The site on this bacterial helicase poses a mixed chemical problem: its largely helical surface sets hydrophobic side chains beside lysine and arginine, so an antibody Fv has to cover a greasy patch while accommodating positive charge. All structures and binding effects described here are predictions, and none has been measured.

Target: MLKFKFLLWALAQMLQRKIKHSPDCAQYVGAKRLLFQIRTASGAGRHYVIENGAIQSFAGLSPNAQFTLSFTNAAKGFSILSAKDAQAAFIRGVGSKDLTISGDFREVMWFQGLTAFLQPPKIVSPYDRTAF

Starting Fv: VH: EVKLQESGPSLVKPSQTLSLTCSVTGDSIKYGGWSWIRQFPGNRLEYMGFVDYDGDTYYNPSLKSRISITRDTSKNQYYLDLNSVTTEDTAVYYCANGGLDYWGQGTTVTVSS VL: DIELTQSPATLSVTPGNSVSISCRASQSVEFIYFLAMLFWYQQKSHESPRLLIKYGSDLESGIPSRFSGSGSGTDFTLSINSVETEDLAVYFCQQGLSYNKTFGGGTKLEIK

Co-folded model of the target and the binder:
């Protein structure tokens, strides 16, 4: 539980710091307005507000969240959210039902794009035909 | 602006319980973590623990058997109880938010017969 | 516990000169994605600590730009460029990676 709560708090700090220090991240966020939340099935969680080129977070849940990421428990939430390949971890988590996503999936996809800024650039091999 | 203010006795006898109150204004304590820190003579700072937004508590292991941090969200206050004090507990006691970016003024507590 | 060792314990400096204060952690204080959970505080006589630097290098709002932080992993530095007489204080580093937060022993900056 403590590691998960710490990660949920730290997520906003890491993203805000990335927005401040990466022009590409700041441009991606732009004028976006979004309220979302991340929780466990038992109710521990945090909600997040993106507006005015910044992200803030607040302890607890909001009835106005545009999407919710819900994990079966804190250990599963920490494992999925801290995974090196976030997209693969989210797909596996949904498939195993360790992660339930509700609300506006277009905003979920936008958020996954934002979290990609926290990950190191993929190593591009000479045999890889996709580069970003 | 978040403001924190410590209150409580300045003198406590050995073996008694030290009880302090932190009054918080400018934010609700049900939305975040709230800490106690103390500073000994000679400047050494020691983090004592915190109470989180859901009432969960986390304590410095060296104090675990003697410390209790509680809160009353209706009064927007949280509390420190330190049992069985000795002269080695003489310090300035601070309350602070979970990120330690807002601190109270501190209150000096002397443990003496 | 993560031990923080500050050096030097005391500095004496003439106004206008620059100083650096070292903080070394017994283990890395970096969380995932290179977030350094390392903070610097200033404490003037009879005052509570004041946050100067977050995350190893991020200047807190309202803090003069002559203060800066650098470093990563286990080795961090607070720098004060062109020290002013008002900078007379004790400076502490603090790690927030563990729930049992710890502070360095402090560095007393004397102005002369």
């Amino acid at each position: 539980m403590l590691k998960f709560k710490f990660l949920l708090w730290a997520l906003a700090q890491m993203l805000q710091r990335k927005i401040k220090h990466s022009p590409d991240c700041a441009q991606y966020v732009g004028a976006k307005r979004l309220l979302f939340q991340i929780r466990t099935a038992s109710g521990a969680g945090r909600h997040y507000v993106i507006e005015n080129g910044a992200i803030q977070s607040f302890a607890g849940l909001s009835p106005n969240a545009q999407f919710t990421l819900s994990f079966t428990n804190a250990a599963k939430g920490f494992s999925i959210l801290s995974a090196k390949d976030a997209q693969a971890a989210f797909i596996r988590g949904v498939g195993s039902k360790d992660l339930t996503i509700s609300g506006d999936f277009r905003e979920v996809m936008w958020f996954q794009g934002l979290t990609a800024f926290l990950q190191p650039p993929k190593i591009v091999s000479p045999y890889d035909r996709t580069a970003f | 602006e978040v403001k924190l203010q410590e209150s409580g006795p300045s003198l406590v006898k050995p073996s008694q319980t030290l009880s302090l109150t932190c009054s918080v204004t400018g934010d609700s304590i049900k939305y975040g973590g709230w800490s106690w820190i103390r500073q000994f003579p000679g400047n050494r700072l020691e983090y004592m623990g915190f109470v989180d937004y859901d009432g969960d508590t986390y304590y410095n292991p060296s104090l675990k058997s003697r410390i209790s941090i509680t809160r009353d969200t209706s009064k927007n206050q949280y509390y420190l109880d330190l049992n069985s004090v000795t002269t080695e507990d003489t310090a300035v006691y601070y309350c602070a938010n979970g990120g330690l970016d807002y601190w109270g003024q501190g209150t000096t507590v002397t443990v003496s017969s | 516990d993560i031990e923080l060792t500050q050096s030097p314990a005391t500095l004496s400096v003439t106004p206008g000169n620059s100083v650096s204060i070292s903080c070394r952690a017994s283990q890395s204080v970096e969380f995932i994605y290179f977030l350094a959970m390392l903070f610097w505080y200033q404490q003037k006589s009879h005052e509570s600590p004041r946050l100067l630097i977050k995350y190893g290098s991020d200047l807190e709002s309202g803090i003069p730009s002559r203060f800066s932080g650098s470093g990563s992993g286990t080795d961090f530095t607070l720098s004060i460029n062109s020290v002013e007489t008002e900078d007379l204080a004790v400076y502490f580093c603090q790690q927030g990676l563990s729930y049992n937060k710890t502070f360095g022993g402090g560095t007393k900056l004397e102005i002369k």

Numbering runs sequentially along each chain. Binder residues are marked HC (heavy chain) or LC (light chain), and unmarked residues belong to the target. Each variant is compared with its parent, the best design up to that point.

In the starting model, HC Asp52, Asp54 and Asp56 in CDR-H2 form salt bridges with Lys5. CDR-L1 lies along the helix from Phe6 to Met14, CDR-L2 meets Gln13 and Arg17, and CDR-L3 reaches Leu2.

## Variant 1

LC F31Y/Y33N/F34K/Y99V alters CDR-L1 and CDR-L3. In the parent, LC Phe31 rests on Phe6, Leu7 and Ala10, and LC Tyr33 on Met14, Leu118 and Gln119. LC Phe34 grazes Arg17, and LC Tyr99 contacts Leu2.

The modelled interface deteriorates, so the starting design remains the parent. The variant has no reliable docked position, leaving the cause unresolved.

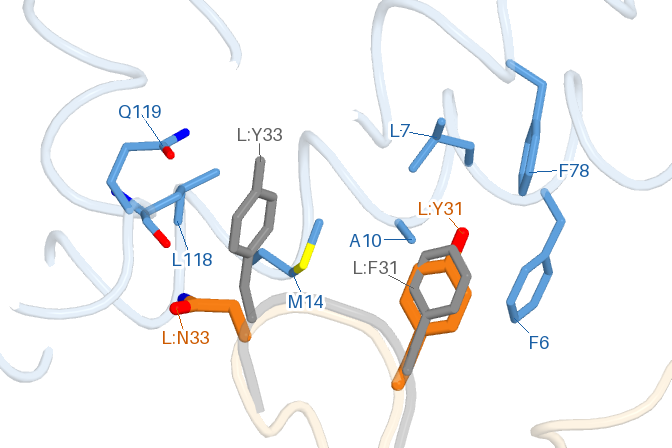
LC F31Y/Y33N near Phe6, Leu7, Ala10, Met14 and Leu118, with old side chains gray, new ones orange and target residues blue. Dashes in these pictures mark polar contacts in a single prediction; the text goes by what most predictions agree on, which may be fewer bonds.

## Variant 2

LC F34L/Y99F replaces the ring that brushes Arg17 and removes the hydroxyl from the ring against Leu2.

This pair comes out ahead in the prediction and becomes the parent. LC Phe99 now covers Leu2, Lys3 and Phe6, while LC Leu34 makes no consistent contact. HC Phe50 takes over from HC Tyr58 against Leu2. A less polar ring may suit this hydrophobic end of the helix, though neither mutation is tested alone.

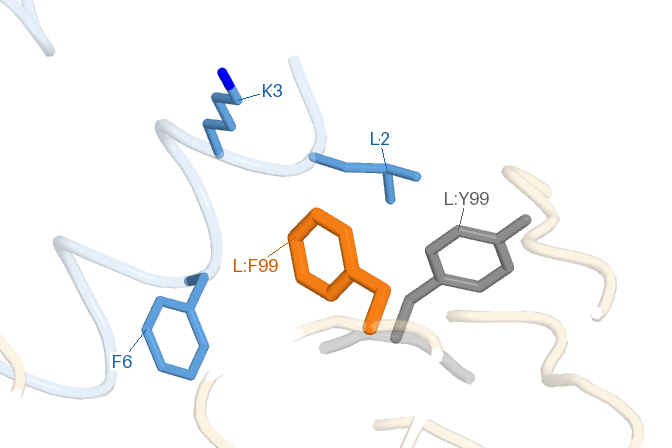
LC Y99F beside Leu2, Lys3 and Phe6.

## Variant 3

LC I32F/A36P changes two CDR-L1 residues. LC Ile32 lies against Met14 and Ser82, whereas LC Ala36 has no lasting contact.

The modelled interface improves, and both mutations carry forward. LC Phe32 meets Leu7 and Ser82, and LC Pro36 skims Arg17. LC Phe31 and LC Leu34 pick up Met14 as LC Tyr33 leaves the target. The larger ring and a proline-stiffened backbone may together reseat the loop.

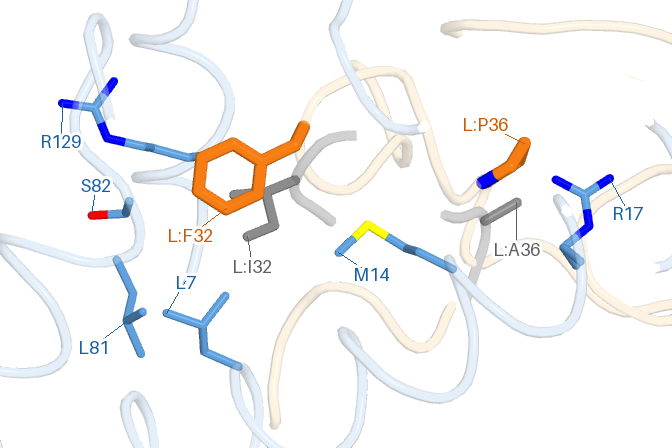
LC I32F/A36P with Leu7, Met14, Arg17 and Ser82.

## Variant 4

LC F31Y/Y33D adds a hydroxyl to the ring lying over Phe6, Leu7, Ala10 and Met14, and puts an acid in place of the now disengaged LC Tyr33.

In the prediction the variant comes out ahead, making it the new parent. LC Tyr31 keeps the same partners, LC Asp33 stays clear of the target, and LC Asp58 gains packing against Arg17. These contacts explain little, although extra negative charge may complement the basic helix.

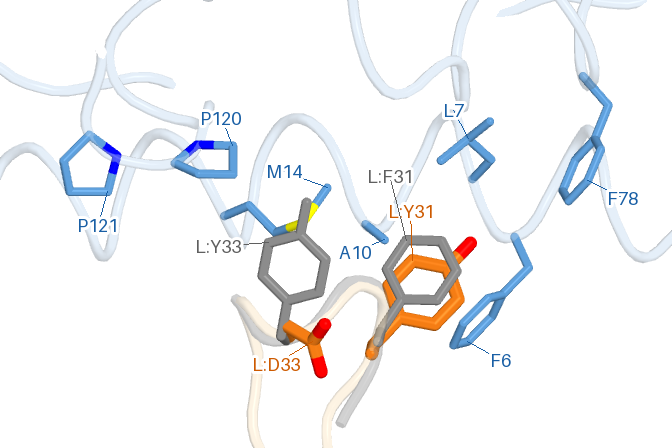
LC F31Y/Y33D with Phe6, Leu7, Ala10 and Met14.

## Variant 5

LC F32Y/D58S touches both ends of the light-chain footprint. LC Phe32 sits on Leu7 and Ser82, while LC Asp58 forms a salt bridge with Arg17 and a hydrogen bond with His21.

The modelled interface deteriorates and the parent stands. LC Tyr32 only brushes its neighbours, LC Ser58 cannot form the salt bridge, and LC Ser57 loses its hydrogen bond to Arg17. New contacts from LC Leu34, Leu35 and Tyr55 apparently fail to compensate.

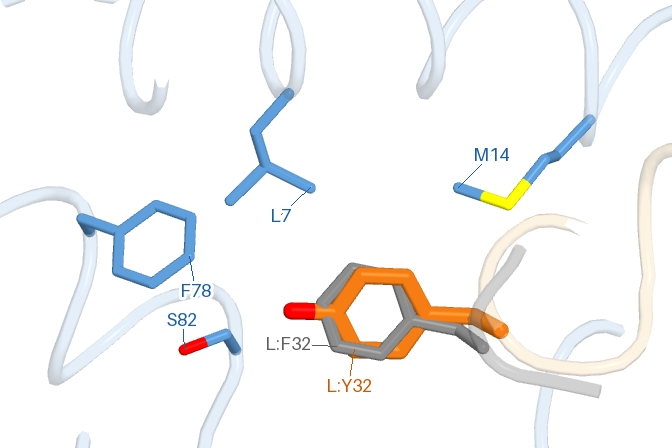
LC F32Y among Leu7, Met14, Phe78 and Ser82.

## Variant 6

HC Y53F accompanies LC Y31W. HC Tyr53 leans on Lys5 and Ala59, and LC Tyr31 spans Phe6, Leu7, Ala10 and Met14.

The variant comes out far behind in the prediction and is dropped. With no dependable pose, the reason is speculative: the indole may crowd the helix, or the lost HC hydroxyl may matter.

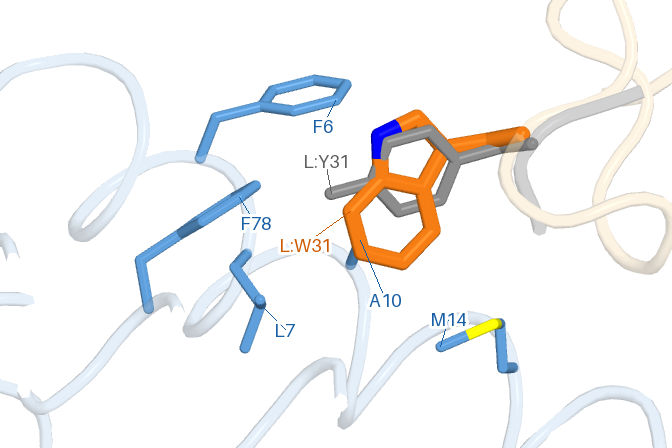
LC Y31W with Phe6, Leu7, Ala10, Met14 and Phe78.

## Variant 7

HC F50Y with LC D58E adds a hydroxyl to the ring on Leu2 and lengthens the acid that engages Arg17 and His21.

Here the modelled interface deteriorates, leaving the parent unchanged. HC Tyr50 still meets Leu2 and LC Glu58 retains the salt bridge, but the His21 bond and LC Tyr55's hold on Arg17 disappear. The longer acid may disturb this polar network despite its identical charge.

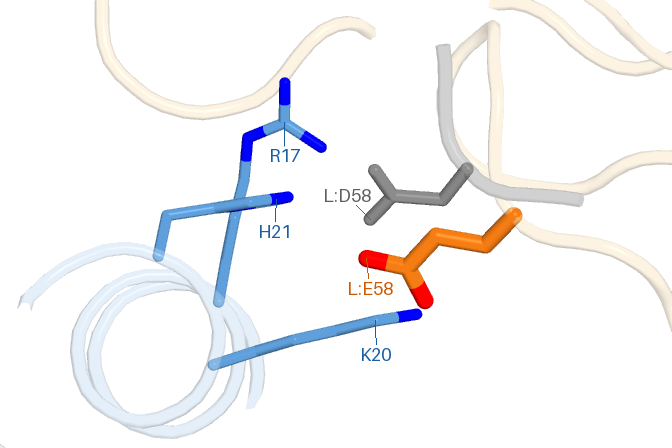
LC D58E beside Arg17, Lys20 and His21.

## Variant 8

HC F50Q is paired with LC M37L. HC Phe50 contacts Leu2, and LC Met37 nestles against Phe6 and Trp9.

The pair comes out behind in the prediction and is set aside. LC Leu37 keeps both aromatic partners, but HC Gln50 loses Leu2, as does HC Asp56. Uncovering that leucine is the likelier cost.

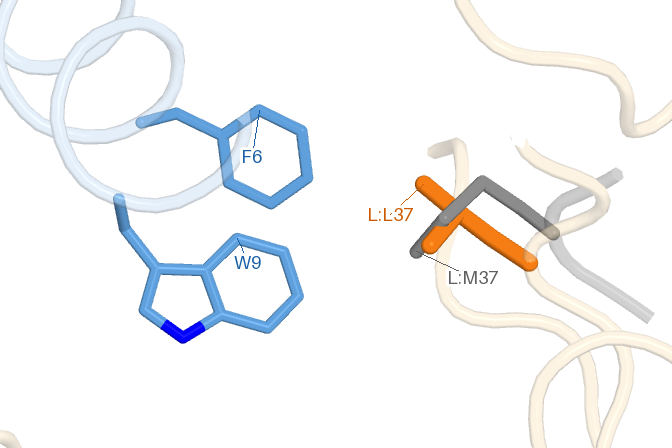
LC M37L against Phe6 and Trp9.

## Variant 9

LC F32I/D33Y restores two starting residues. The parent's LC Phe32 contacts Leu7 and Ser82, while LC Asp33 has no regular partner.

With these reversions the modelled interface deteriorates, so the parent is kept. LC Ile32 scarcely reaches Leu7, LC Tyr33 finds no steady contact, and LC Tyr31 loses Met14. The original side chains seem less suited to the reshaped loop.

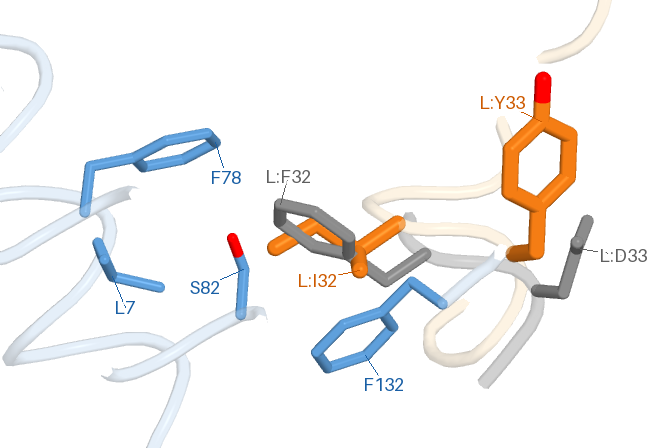
LC F32I/D33Y with Leu7, Phe78 and Ser82.

## Variant 10

HC T57Q and LC L34W both enlarge side chains. HC Thr57 lightly touches Leu2, and LC Leu34 lies against Met14 and Leu118.

The prediction puts this variant far behind, and it is discarded. HC Gln57 remains peripheral, while LC Trp34 keeps the old partners and adds Lys18. The contacts do not explain the drop, though the bulky indole could strain the loop.

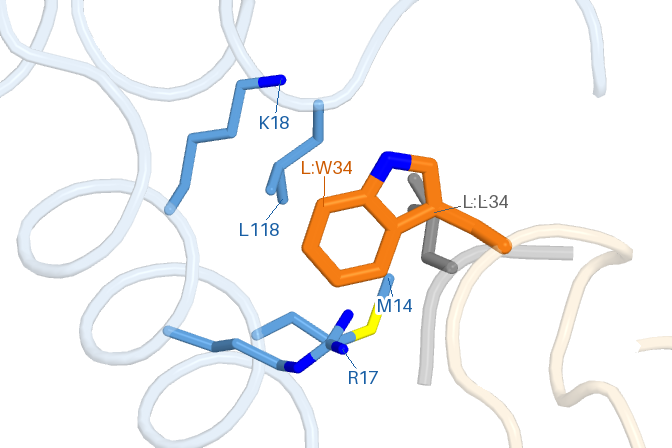
LC L34W among Met14, Arg17, Lys18 and Leu118.

## Variant 11

LC F32D/D58E puts an acid in place of the ring on Leu7 and Ser82, and again extends the partner of Arg17 and His21.

The modelled interface deteriorates sharply; the parent stays. LC Asp32 shifts to Met14, LC Glu58 switches to Lys20, LC Tyr31 loses Leu7, and LC Tyr55 releases Arg17. Since variant 7 shares LC D58E and suffers less, a carboxylate on the hydrophobic patch probably adds to the damage.

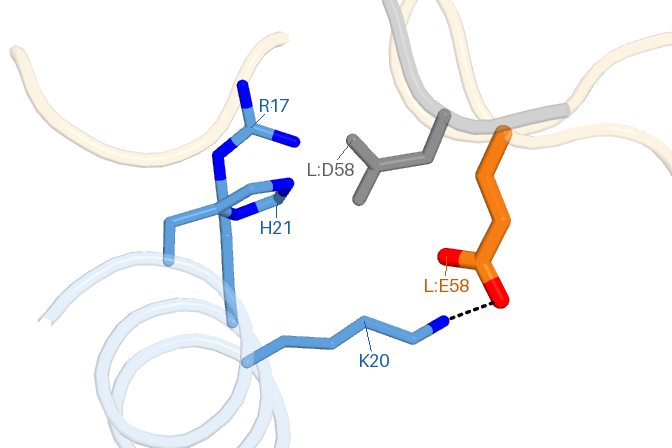
LC D58E near Arg17, Lys20 and His21.

## Variant 12

LC Y55P/D58Y alters CDR-L2. LC Tyr55 packs and hydrogen-bonds with Gln13 and Arg17, and LC Asp58 engages Arg17 and His21.

Far behind in the prediction, this variant is not retained, and it yields no trustworthy pose. Losing both the ring and the charge plausibly dismantles the network around Arg17.

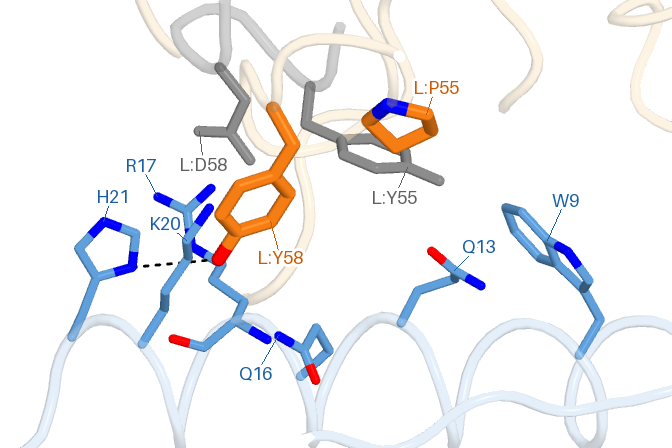
LC Y55P/D58Y with Trp9, Gln13, Arg17, Lys20 and His21.

## Variant 13

HC D56Y with LC P36Y introduces two rings. HC Asp56 contacts Leu2 and pairs with Lys5, while LC Pro36 just reaches Arg17.

The modelled interface deteriorates severely, so the parent holds. No credible pose emerges; the lost charge or an altered CDR-L1 shape could be responsible.

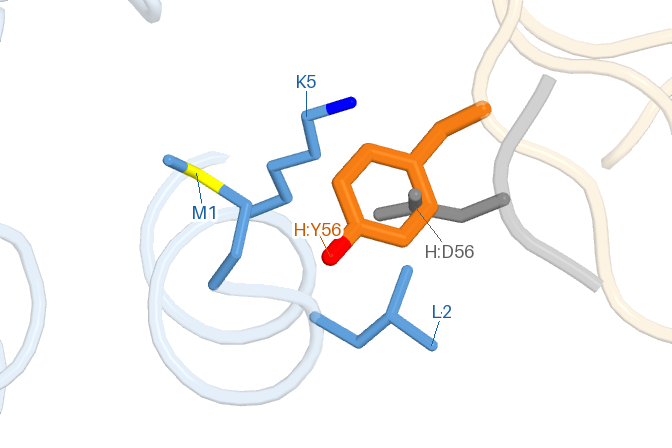
HC D56Y beside Met1, Leu2 and Lys5.

## Variant 14

HC G33D/D101A is combined with LC E30D/S57D. Of the original residues, only LC Ser57 consistently contacts the target, hydrogen-bonding to Arg17.

The combination comes out ahead in the prediction and becomes the parent. LC Asp57 forms a salt bridge with Arg17, and LC Asp58 now pairs with Lys20. LC Phe32 gains Met14, LC Leu35 gains Gln13, and LC Leu34 makes a backbone hydrogen bond with Arg17. The other mutated residues stay off the target. The new charge pairing is a plausible cause, but it is not isolated.

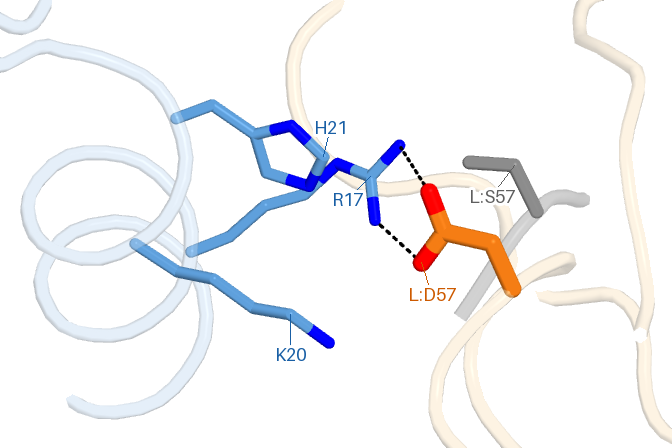
LC S57D beside Arg17, Lys20 and His21.

## Variant 15

HC Y58D joins LC M37L. HC Tyr58 only skirts Leu2, and LC Met37 rests against Phe6 and Trp9.

The modelled interface is essentially unchanged, and the parent is retained. Both replacements keep the same contacts. Leucine thus seems tolerable at LC 37, which points further to HC F50Q as the liability in variant 8.

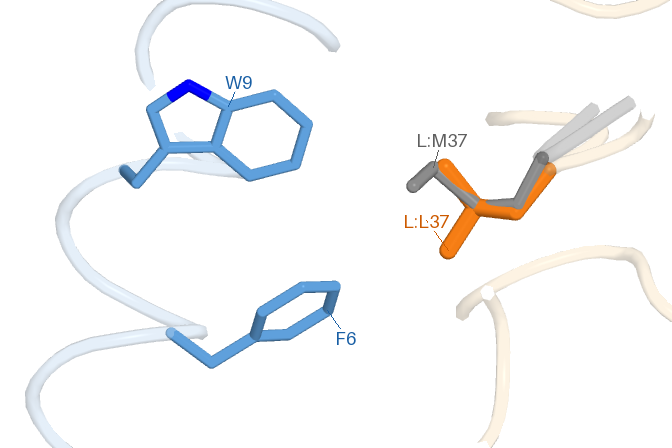
LC M37L next to Phe6 and Trp9.

## Final design

Variant 14 is the best overall, far ahead of the start in the prediction and with a confidently modelled interface. It carries HC G33D/D101A and LC E30D/F31Y/I32F/Y33D/F34L/A36P/S57D/Y99F.

Final Fv: VH: EVKLQESGPSLVKPSQTLSLTCSVTGDSIKYGDWSWIRQFPGNRLEYMGFVDYDGDTYYNPSLKSRISITRDTSKNQYYLDLNSVTTEDTAVYYCANGGLAYWGQGTTVTVSS VL: DIELTQSPATLSVTPGNSVSISCRASQSVDYFDLLPMLFWYQQKSHESPRLLIKYGDDLESGIPSRFSGSGSGTDFTLSINSVETEDLAVYFCQQGLSFNKTFGGGTKLEIK

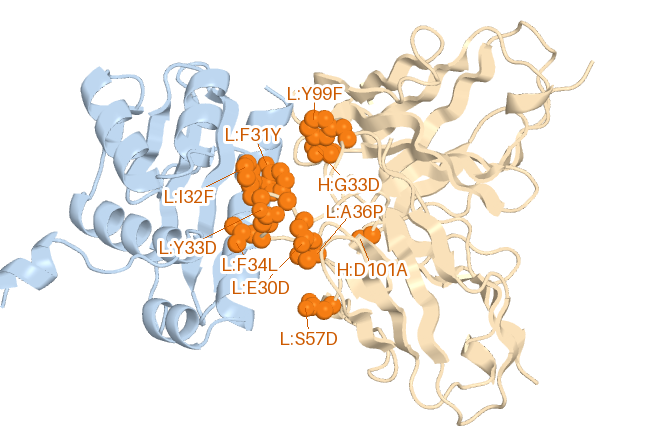
The final complex, with the target pale blue, the binder pale orange and side chains that differ from the start as orange spheres.

## What the target wants

The predictions favor hydrophobic cover along the helix: phenylalanines at HC 50 and LC 99 around Leu2, tyrosine at LC 31 across Phe6 to Met14, and phenylalanine at LC 32 against Leu7, Met14 and Ser82. Leucines at LC 34 and 35 beside LC Pro36, with methionine or leucine at LC 37, complete this surface.

They also favor aspartates facing the basic residues, at HC 52, 54 and 56 for Lys5, LC 57 for Arg17 and LC 58 for Lys20. HC Tyr53 flanks Lys5, and LC Tyr55 engages Trp9, Gln13 and Arg17.

Changes to avoid appear to include tryptophan at LC 31 or 34, more polar side chains at HC 50 or LC 32, and replacement of HC Asp56, LC Tyr55 or LC Asp58. Every variant combines mutations, so these individual preferences remain inferences.